User: The target is mitochondrial inner membrane protease subunit 2 from Rhabditida, possibly just one domain: MLRFAVRLTSGICVAVTAFDMIGHPAVVTGASMTPTLEGSDARWWHRDMVWLTPRRSRLPNVGDIITFVSPREPEKIHIKRVKALEGDIVKPRHRDELMLVPKGCCWMESDNPENAYDSNVYGPVSIGLMKSRATHIIWPPSRWKHL

The starting nanobody is: EVQLLESGGGLVQAGDSLRLSCAASGRTSSLLAMGWFRQAPGKEREFVAAINLLPGWTYYADSVKGRFTISRDNAKNTVYLQMNSLKPEDTAIYYCAAMEPPDNVDFFSESNYNYWGQGTQVTVSS

This is the structural model for those sequences.
């Protein structure tokens, strides 16, 4: 019994580690990526579910949808689209001045123009805060797509 | 809860300068921005200036651009409004306001500001 329990426990740990390395599903919450991602319905089973790959060694590209630690609230995770990379010139919404995206940062924006709590508010996001890239909508089946 | 305390108002001559202070206390770590609004007698309250606390970006009403400067002291949770080249039309009650992160941020809209001070009178004589 003890040897079997140790083997089962070890197998569960290996499986959990493999999911952490390959990726995992996540339910979209909020309206910031509408209409690309639907997450505002109060009934969580009506929201989009995405596949998140946690590989940080891959450099971000414009158009990627990335989860990252909120610069303002370290316990919160945001999901936004990469709109600009280091060295690019951006014009933040609500400002007349252009700015250069610093080295090691990306400019992250919501797809929903009515929900713009993004780099237009908190500035460029360090690559060090980034956690995962959303690769697919995997649920509901009618909305399945590569992102 | 956040409480805001304005200070530095008073009576000055046209062309003079005045510096307002707004000290924030309470749960200030939740704030996105702080700013100033003003209300002249018989008029609606209008936006003056705001500072986005994390990146330090500043925003100004066109009527005060180039004359007023908003700044902050993070160590004291205090925001300053340096008002230069004051005009009689700047006469108003100046209110400090603070914003928590809303779903859609508009620094110019008073409806986005959650906390308000009691106001300080600024009077500019001809």
């Amino acid at each position: 019994m003890l040897r079997f329990a140790v083997r089962l426990t070890s197998g569960i740990c290996v499986a959990v580690t493999a999911f952490d390395m390959i990726g995992h599903p996540a339910v979209v919450t909020g309206a910031s990526m509408t209409p690309t991602l639907e997450g505002s319905d109060a009934r969580w089973w009506h929201r989009d579910m995405v596949w998140l790959t946690p590989r940080r060694s891959r450099l971000p590209n414009v158009g990627d949808i990335i989860t990252f630690v909120s610069p303002r609230e370290p316990e919160k995770i945001h999901i936004k689209r990469v709109k600009a990379l280091e060295g690019d010139i951006v014009k933040p919404r609500h400002r007349d001045e252009l700015m250069l995206v610093p080295k090691g940062c990306c400019w992250m924006e919501s797809d929903n123009p009515e929900n713009a709590y993004d780099s237009n508010v908190y500035g460029p996001v360090s690559i060090g805060l980034m956690k995962s890239r959303a690769t697919h909508i995997i649920w509901p089946p009618s909305r399945w797509k590569h992102l | 809860e956040v409480q805001l305390l304005e200070s530095g108002g008073g009576l000055v001559q046209a062309g003079d300068s005045l510096r307002l202070s707004c000290a924030a206390s309470g749960r200030t770590s939740s704030l996105l921005a702080m700013g100033w609004f003003r209300q002249a007698p018989g008029k609606e309250r209008e936006f003056v200036a705001a500072i986005n606390l994390l990146p330090g970006w500043t925003y100004y009403a066109d009527s005060v651009k180039g004359r007023f400067t908003i700044s902050r002291d993070n160590a004291k949770n205090t925001v300053y409004l340096q008002m230069n080249s004051l005009k009689p039309e700047d006469t108003a009650i100046y209110y400090c306001a603070a914003m928590e992160p809303p779903d859609n941020v508009d620094f110019f809209s008073e409806s986005n500001y959650n906390y308000w001070g009691q106001g300080t009178q600024v009077t500019v004589s001809s």

Where does it sit?

Model: Numbering each chain sequentially, the site includes target loop residues P71, R72, P92 to D96 and E114 to Y117, plus a helical stretch from S119 to Y122. All three CDRs reach it. Nothing here has been made or assayed, so structures and binding effects alike are predictions. Each mutant is compared with the template, the best design so far.

User: What about L to E at position 32, W to Q at 57 and F to N at 108?

Model: Binder L32 rests on target V121, W57 lies against target P92, R95, M99, W107 and G123, and F108 grazes target H94. Computed binding goes down sharply, and no reliable pose emerges. Trading three hydrophobic side chains for polar ones probably sacrifices too much buried surface.

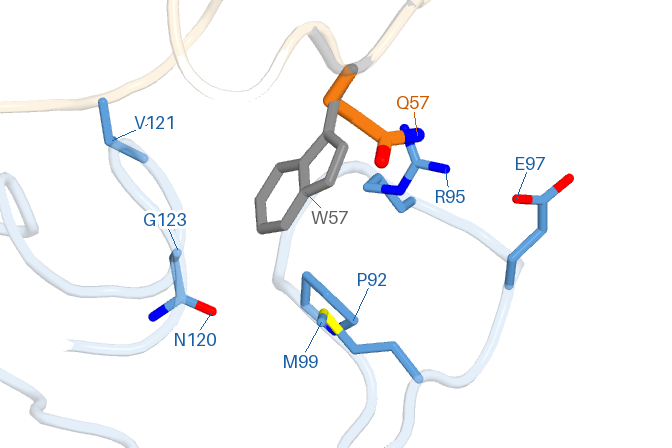
W to Q at 57 near target P92, R95 and M99, with the old side chain gray, the new one orange and the target blue. Dashes in these pictures mark polar contacts in a single prediction; the description keeps to bonds found in a majority of the models.

User: S to G at 29, W to L at 57 and T to E at 58?

Model: Binder S29 brushes target R72, W57 covers its broad patch, and the T58 backbone hydrogen-bonds to target R95. This mutant is predicted to impair binding severely, leaving its placement uncertain. Leucine may be too small to replace tryptophan, though the other swaps could contribute.

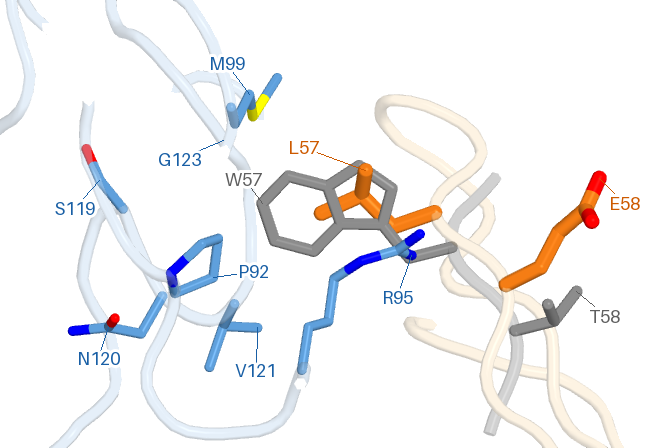
W to L at 57 and T to E at 58, beside target P92, R95 and M99.

User: S to D at 30, N to M at 52 and L to W at 54?

Model: Binder S30 skims target R72, N52 hydrogen-bonds to the target V121 backbone, and L54 touches target P71, R72 and Y122. Computed binding falls steeply, with no trustworthy pose. Methionine cannot reproduce asparagine's bond, and tryptophan may crowd the site.

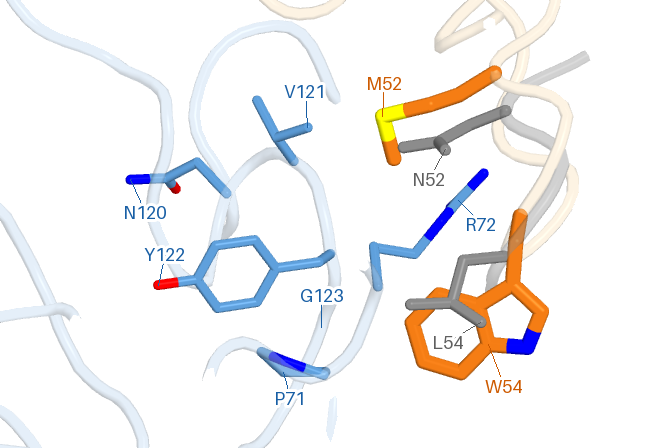
L to W at 54 and N to M at 52, near target R72, V121 and Y122.

User: P to I at 55?

Model: Binder P55, in CDR2, leans on target Y122. The swap is predicted to boost binding, so it enters the template. Isoleucine keeps that contact, and binder S29 gains a backbone hydrogen bond to target R72. A branched hydrophobe may cover the tyrosine better, or removing proline may relax the loop.

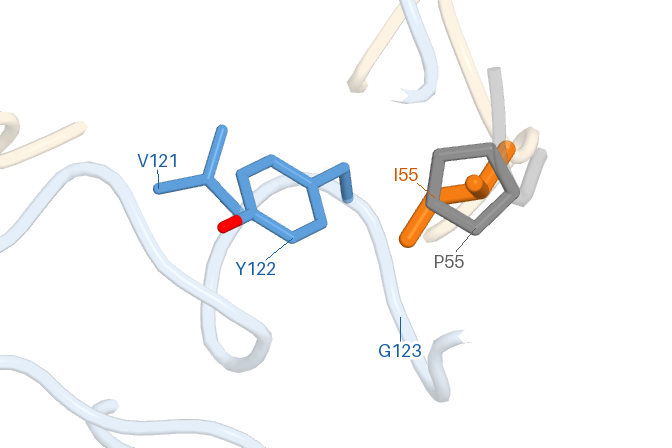
P to I at 55, beside target Y122.

User: S to F at 29, L to S at 54 and Y to N at 59?

Model: Binder S29 has that new bond, L54 lies against target R72, and Y59 against target R95. Together the swaps are predicted to diminish binding greatly, and the pose is unresolved. Small polar residues at 54 and 59 probably cover the arginines' hydrocarbon stems poorly.

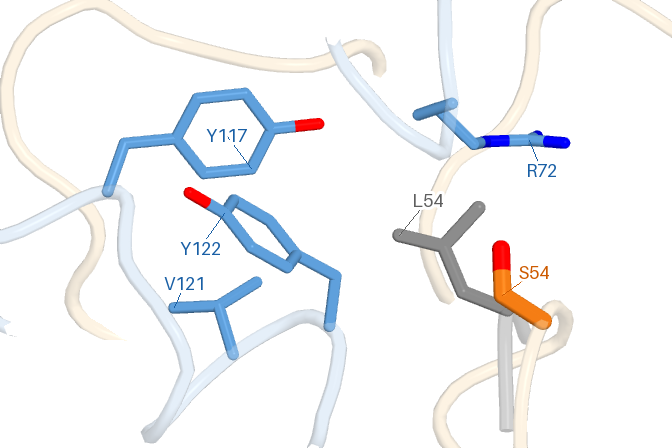
L to S at 54, near target R72 and Y122.

User: S to G at 30?

Model: Binder S30, in CDR1, only brushes target R72. Computed binding is essentially unchanged, and the template stays. Glycine makes no lasting contact and the binder S29 bond disappears, suggesting neither interaction matters much.

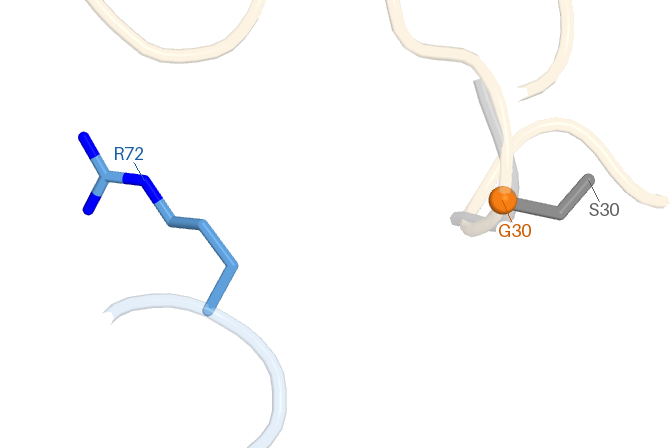
S to G at 30, near target R72.

User: W to T at 57, T to Y at 58 and D to H at 106?

Model: Binder W57 spans the patch around target P92, T58 bonds to target R95, and D106 grazes target H94. A large drop in binding is predicted, without a dependable pose. Losing tryptophan is again a plausible cause, though never examined alone.

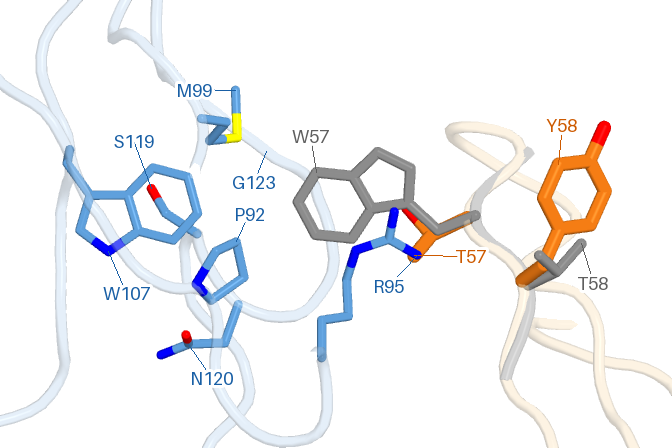
W to T at 57 and T to Y at 58, near target P92, R95 and W107.

User: L to F at 54, F to L at 108 and N to D at 114?

Model: Binder L54 touches target R72, F108 touches target H94, and N114 has no stable contact. Computed binding goes up, and all three swaps carry forward. F54 reaches target P71, R72 and Y122, L108 retains target H94, and D114 stays clear. Binder L32 gains target R72, while S29 loses its bond. The ring at 54 may fill the space better, but its share cannot be separated.

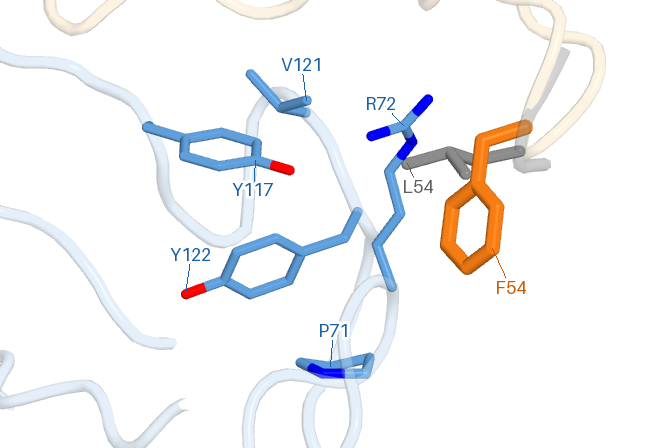
L to F at 54, among target P71, R72 and Y122.

User: D to L at 103, F to Q at 107 and L to Y at 108?

Model: In CDR3, D103 skims target N115, A116 and Y117, F107 rests on target V121, and L108 on target H94. This combination is predicted to impair binding heavily. L103 meets target N115 and forms a backbone hydrogen bond with target A116, and Y108 keeps target H94. However, Q107 loses its contact, binder L32 leaves target R72, and Y59 leaves target H94. Uncovering the valine may outweigh the gains.

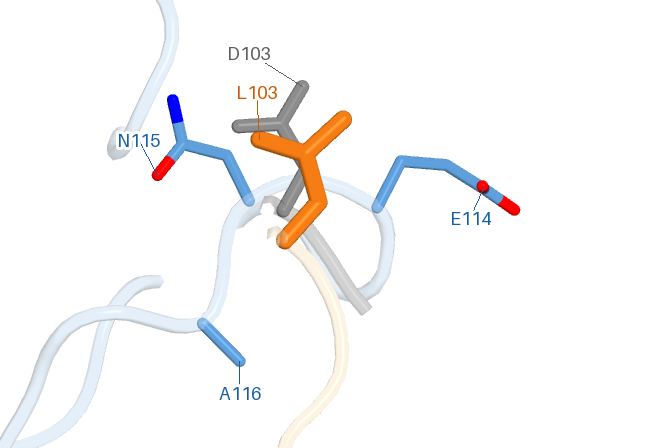
D to L at 103, near target N115 and A116.

User: S to T at 29, N to L at 52 and F to E at 107?

Model: Binder S29 grazes target R72, while N52 and F107 both engage target V121. Computed binding plunges, and no convincing pose remains. Removing both a hydrogen bond and hydrophobic cover from that valine is a likely cause.

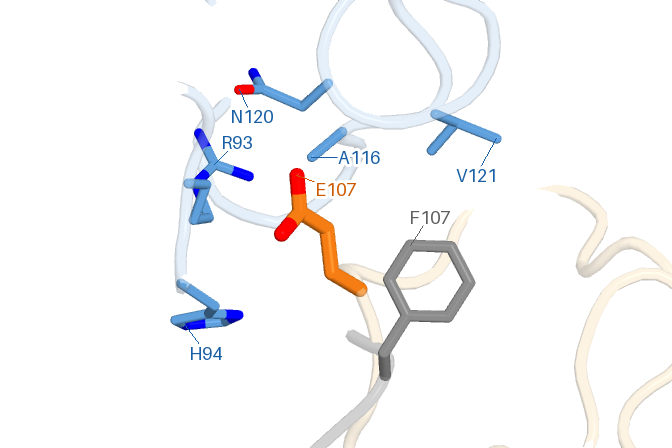
F to E at 107, near target H94 and V121.

User: L to Q at 31, P to W at 101 and L to Y at 108?

Model: The binder L31 backbone bonds to target R72, P101 lightly touches target R72 and Y117, and L108 meets target H94. The mutant is predicted to diminish binding substantially. W101 contacts target R72, Y117 and V121, Y108 bonds to the target H94 backbone, and binder S29 regains its bond. Yet Q31 only grazes target R72 and binder L32 loses it, so tryptophan may be displacing CDR1.

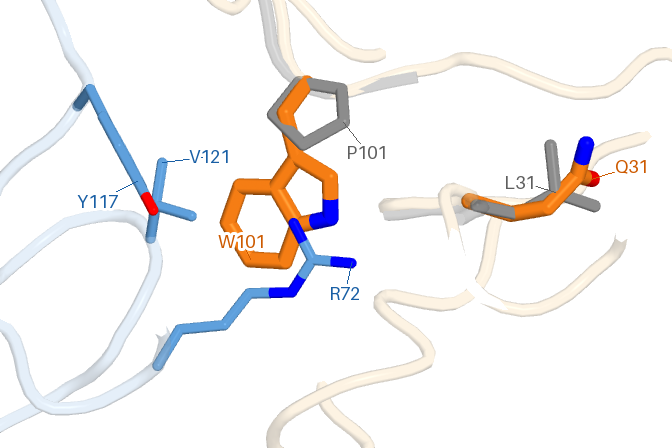
P to W at 101 and L to Q at 31, near target R72, Y117 and V121.

User: P to W at 101 alone?

Model: From the same light proline contacts, computed binding goes down, though less steeply. W101 reaches the same three target residues, while binder L31 and L32 lose their hold on target R72. That supports crowding, and suggests the swaps at 31 or 108 add further harm.

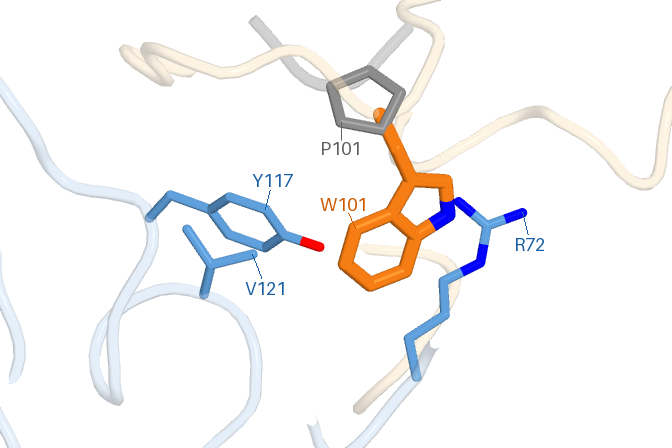
P to W at 101, beside target R72, Y117 and V121.

User: D to K at 106?

Model: Binder D106 brushes target H94. Reversing its charge is predicted to impair binding. Lysine only grazes target E114, and a positive charge may suit the neighborhood of target H94 and R95 less well.

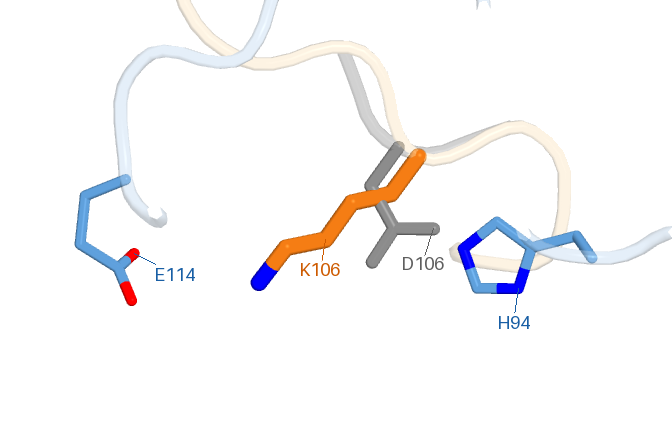
D to K at 106, near target H94 and E114.

User: S to R at 30, N to S at 52 and I to V at 55?

Model: Binder S30 skims target R72, N52 bonds to target V121, and I55 rests on target Y122. Computed binding goes down a long way. R30 gains a backbone bond to target R72 and a salt bridge with target E73, and V55 keeps the tyrosine. But S52 loses its contact, and binder L32 leaves target R72. Serine is probably too short to replace asparagine.

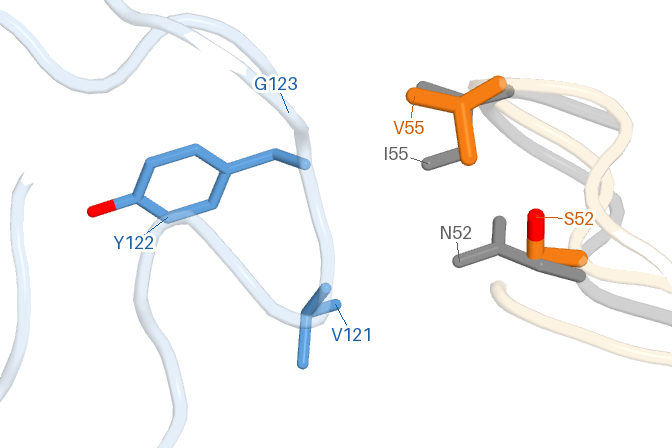
I to V at 55 and N to S at 52, near target V121 and Y122.

User: S to G at 30, M to L at 99 and P to Q at 101?

Model: Binder S30 and P101 graze target R72, P101 also brushes target Y117, and binder M99 has no lasting contact. These swaps are predicted to improve binding and join the template. The G30 backbone bonds to target R72 as L31's bond is lost. Neither L99 nor Q101 holds a contact, but binder P102 settles onto target Y117 while N104 leaves target E114. Since glycine alone is neutral in an earlier template, the gain may involve CDR3 shifting.

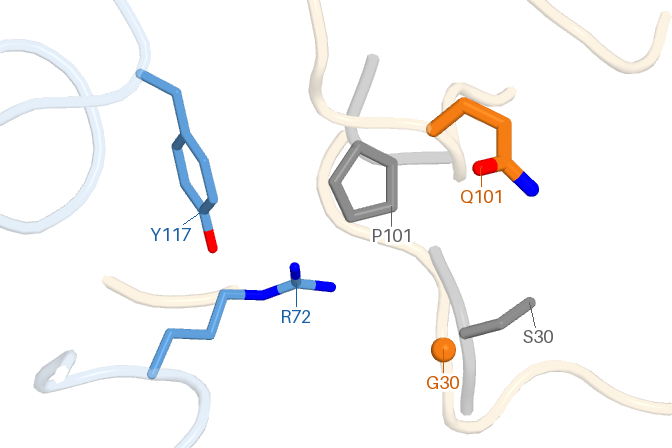
S to G at 30 and P to Q at 101, near target R72 and Y117.

User: N to K at 104?

Model: Binder N104 lightly touches target E114 and N115. Computed binding holds about level, so the swap is not kept. Lysine finds no steady partner, although binder V105 gains target A116. The position seems peripheral.

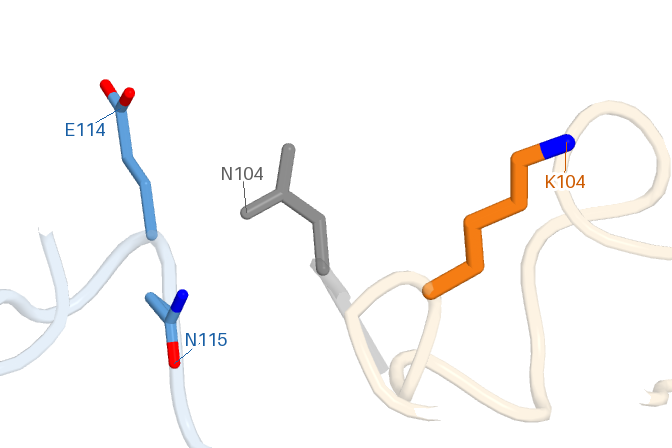
N to K at 104, near target E114 and N115.

User: L to S at 31, I to L at 55 and Y to E at 59?

Model: Binder L31 grazes target R72, I55 meets target Y122, and Y59 lies against target H94 and R95. This mutant is predicted to diminish binding drastically, with no settled pose. Losing the ring at 59 may matter, but the swaps cannot be disentangled.

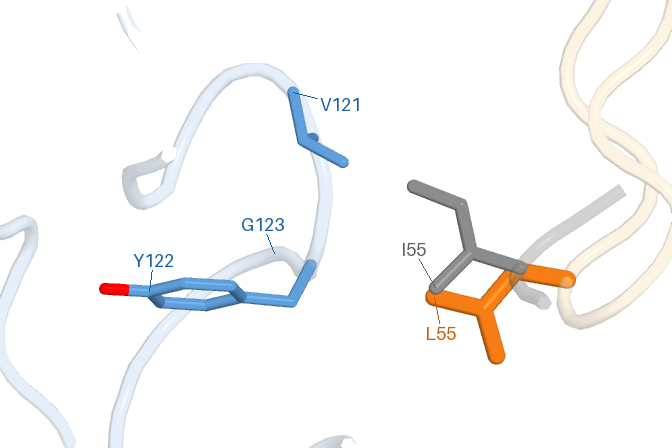
I to L at 55, beside target Y122.

User: Which design is best overall?

Model: The template carrying G30, F54, I55, L99, Q101, L108 and D114: EVQLLESGGGLVQAGDSLRLSCAASGRTSGLLAMGWFRQAPGKEREFVAAINLFIGWTYYADSVKGRFTISRDNAKNTVYLQMNSLKPEDTAIYYCAALEQPDNVDFLSESNYDYWGQGTQVTVSS

It is predicted to bind far better than the start, with moderate confidence in its interface.

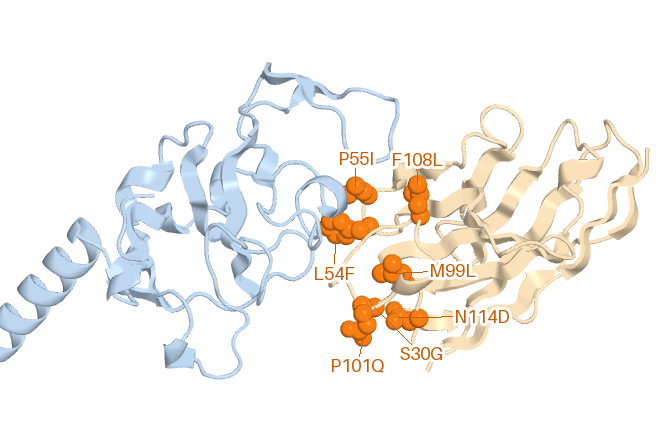
The final complex, with the target pale blue, the binder pale orange and changed side chains as orange spheres.

User: What does this target want from a binder?

Model: The predictions favor a largely hydrophobic CDR2: tryptophan at 57 against target P92, R95, M99 and W107, phenylalanine at 54 and isoleucine at 55 around target Y122, and tyrosine at 59 beside target H94 and R95. Binder L32, V105 and F107 cover target V121, while P102 meets target Y117 and L108 meets target H94.

Polar anchors complete the interface: binder N52 to the target V121 backbone, the G30 and T58 backbones to target R72 and R95, D106 to target H94, and framework K65 to target D96.

The predictions disfavor tryptophan at 101 and lysine at 106. Replacing N52, W57, Y59 or F107 also looks costly, though that evidence comes only from combined swaps. New contacts seem to help little when they displace existing ones.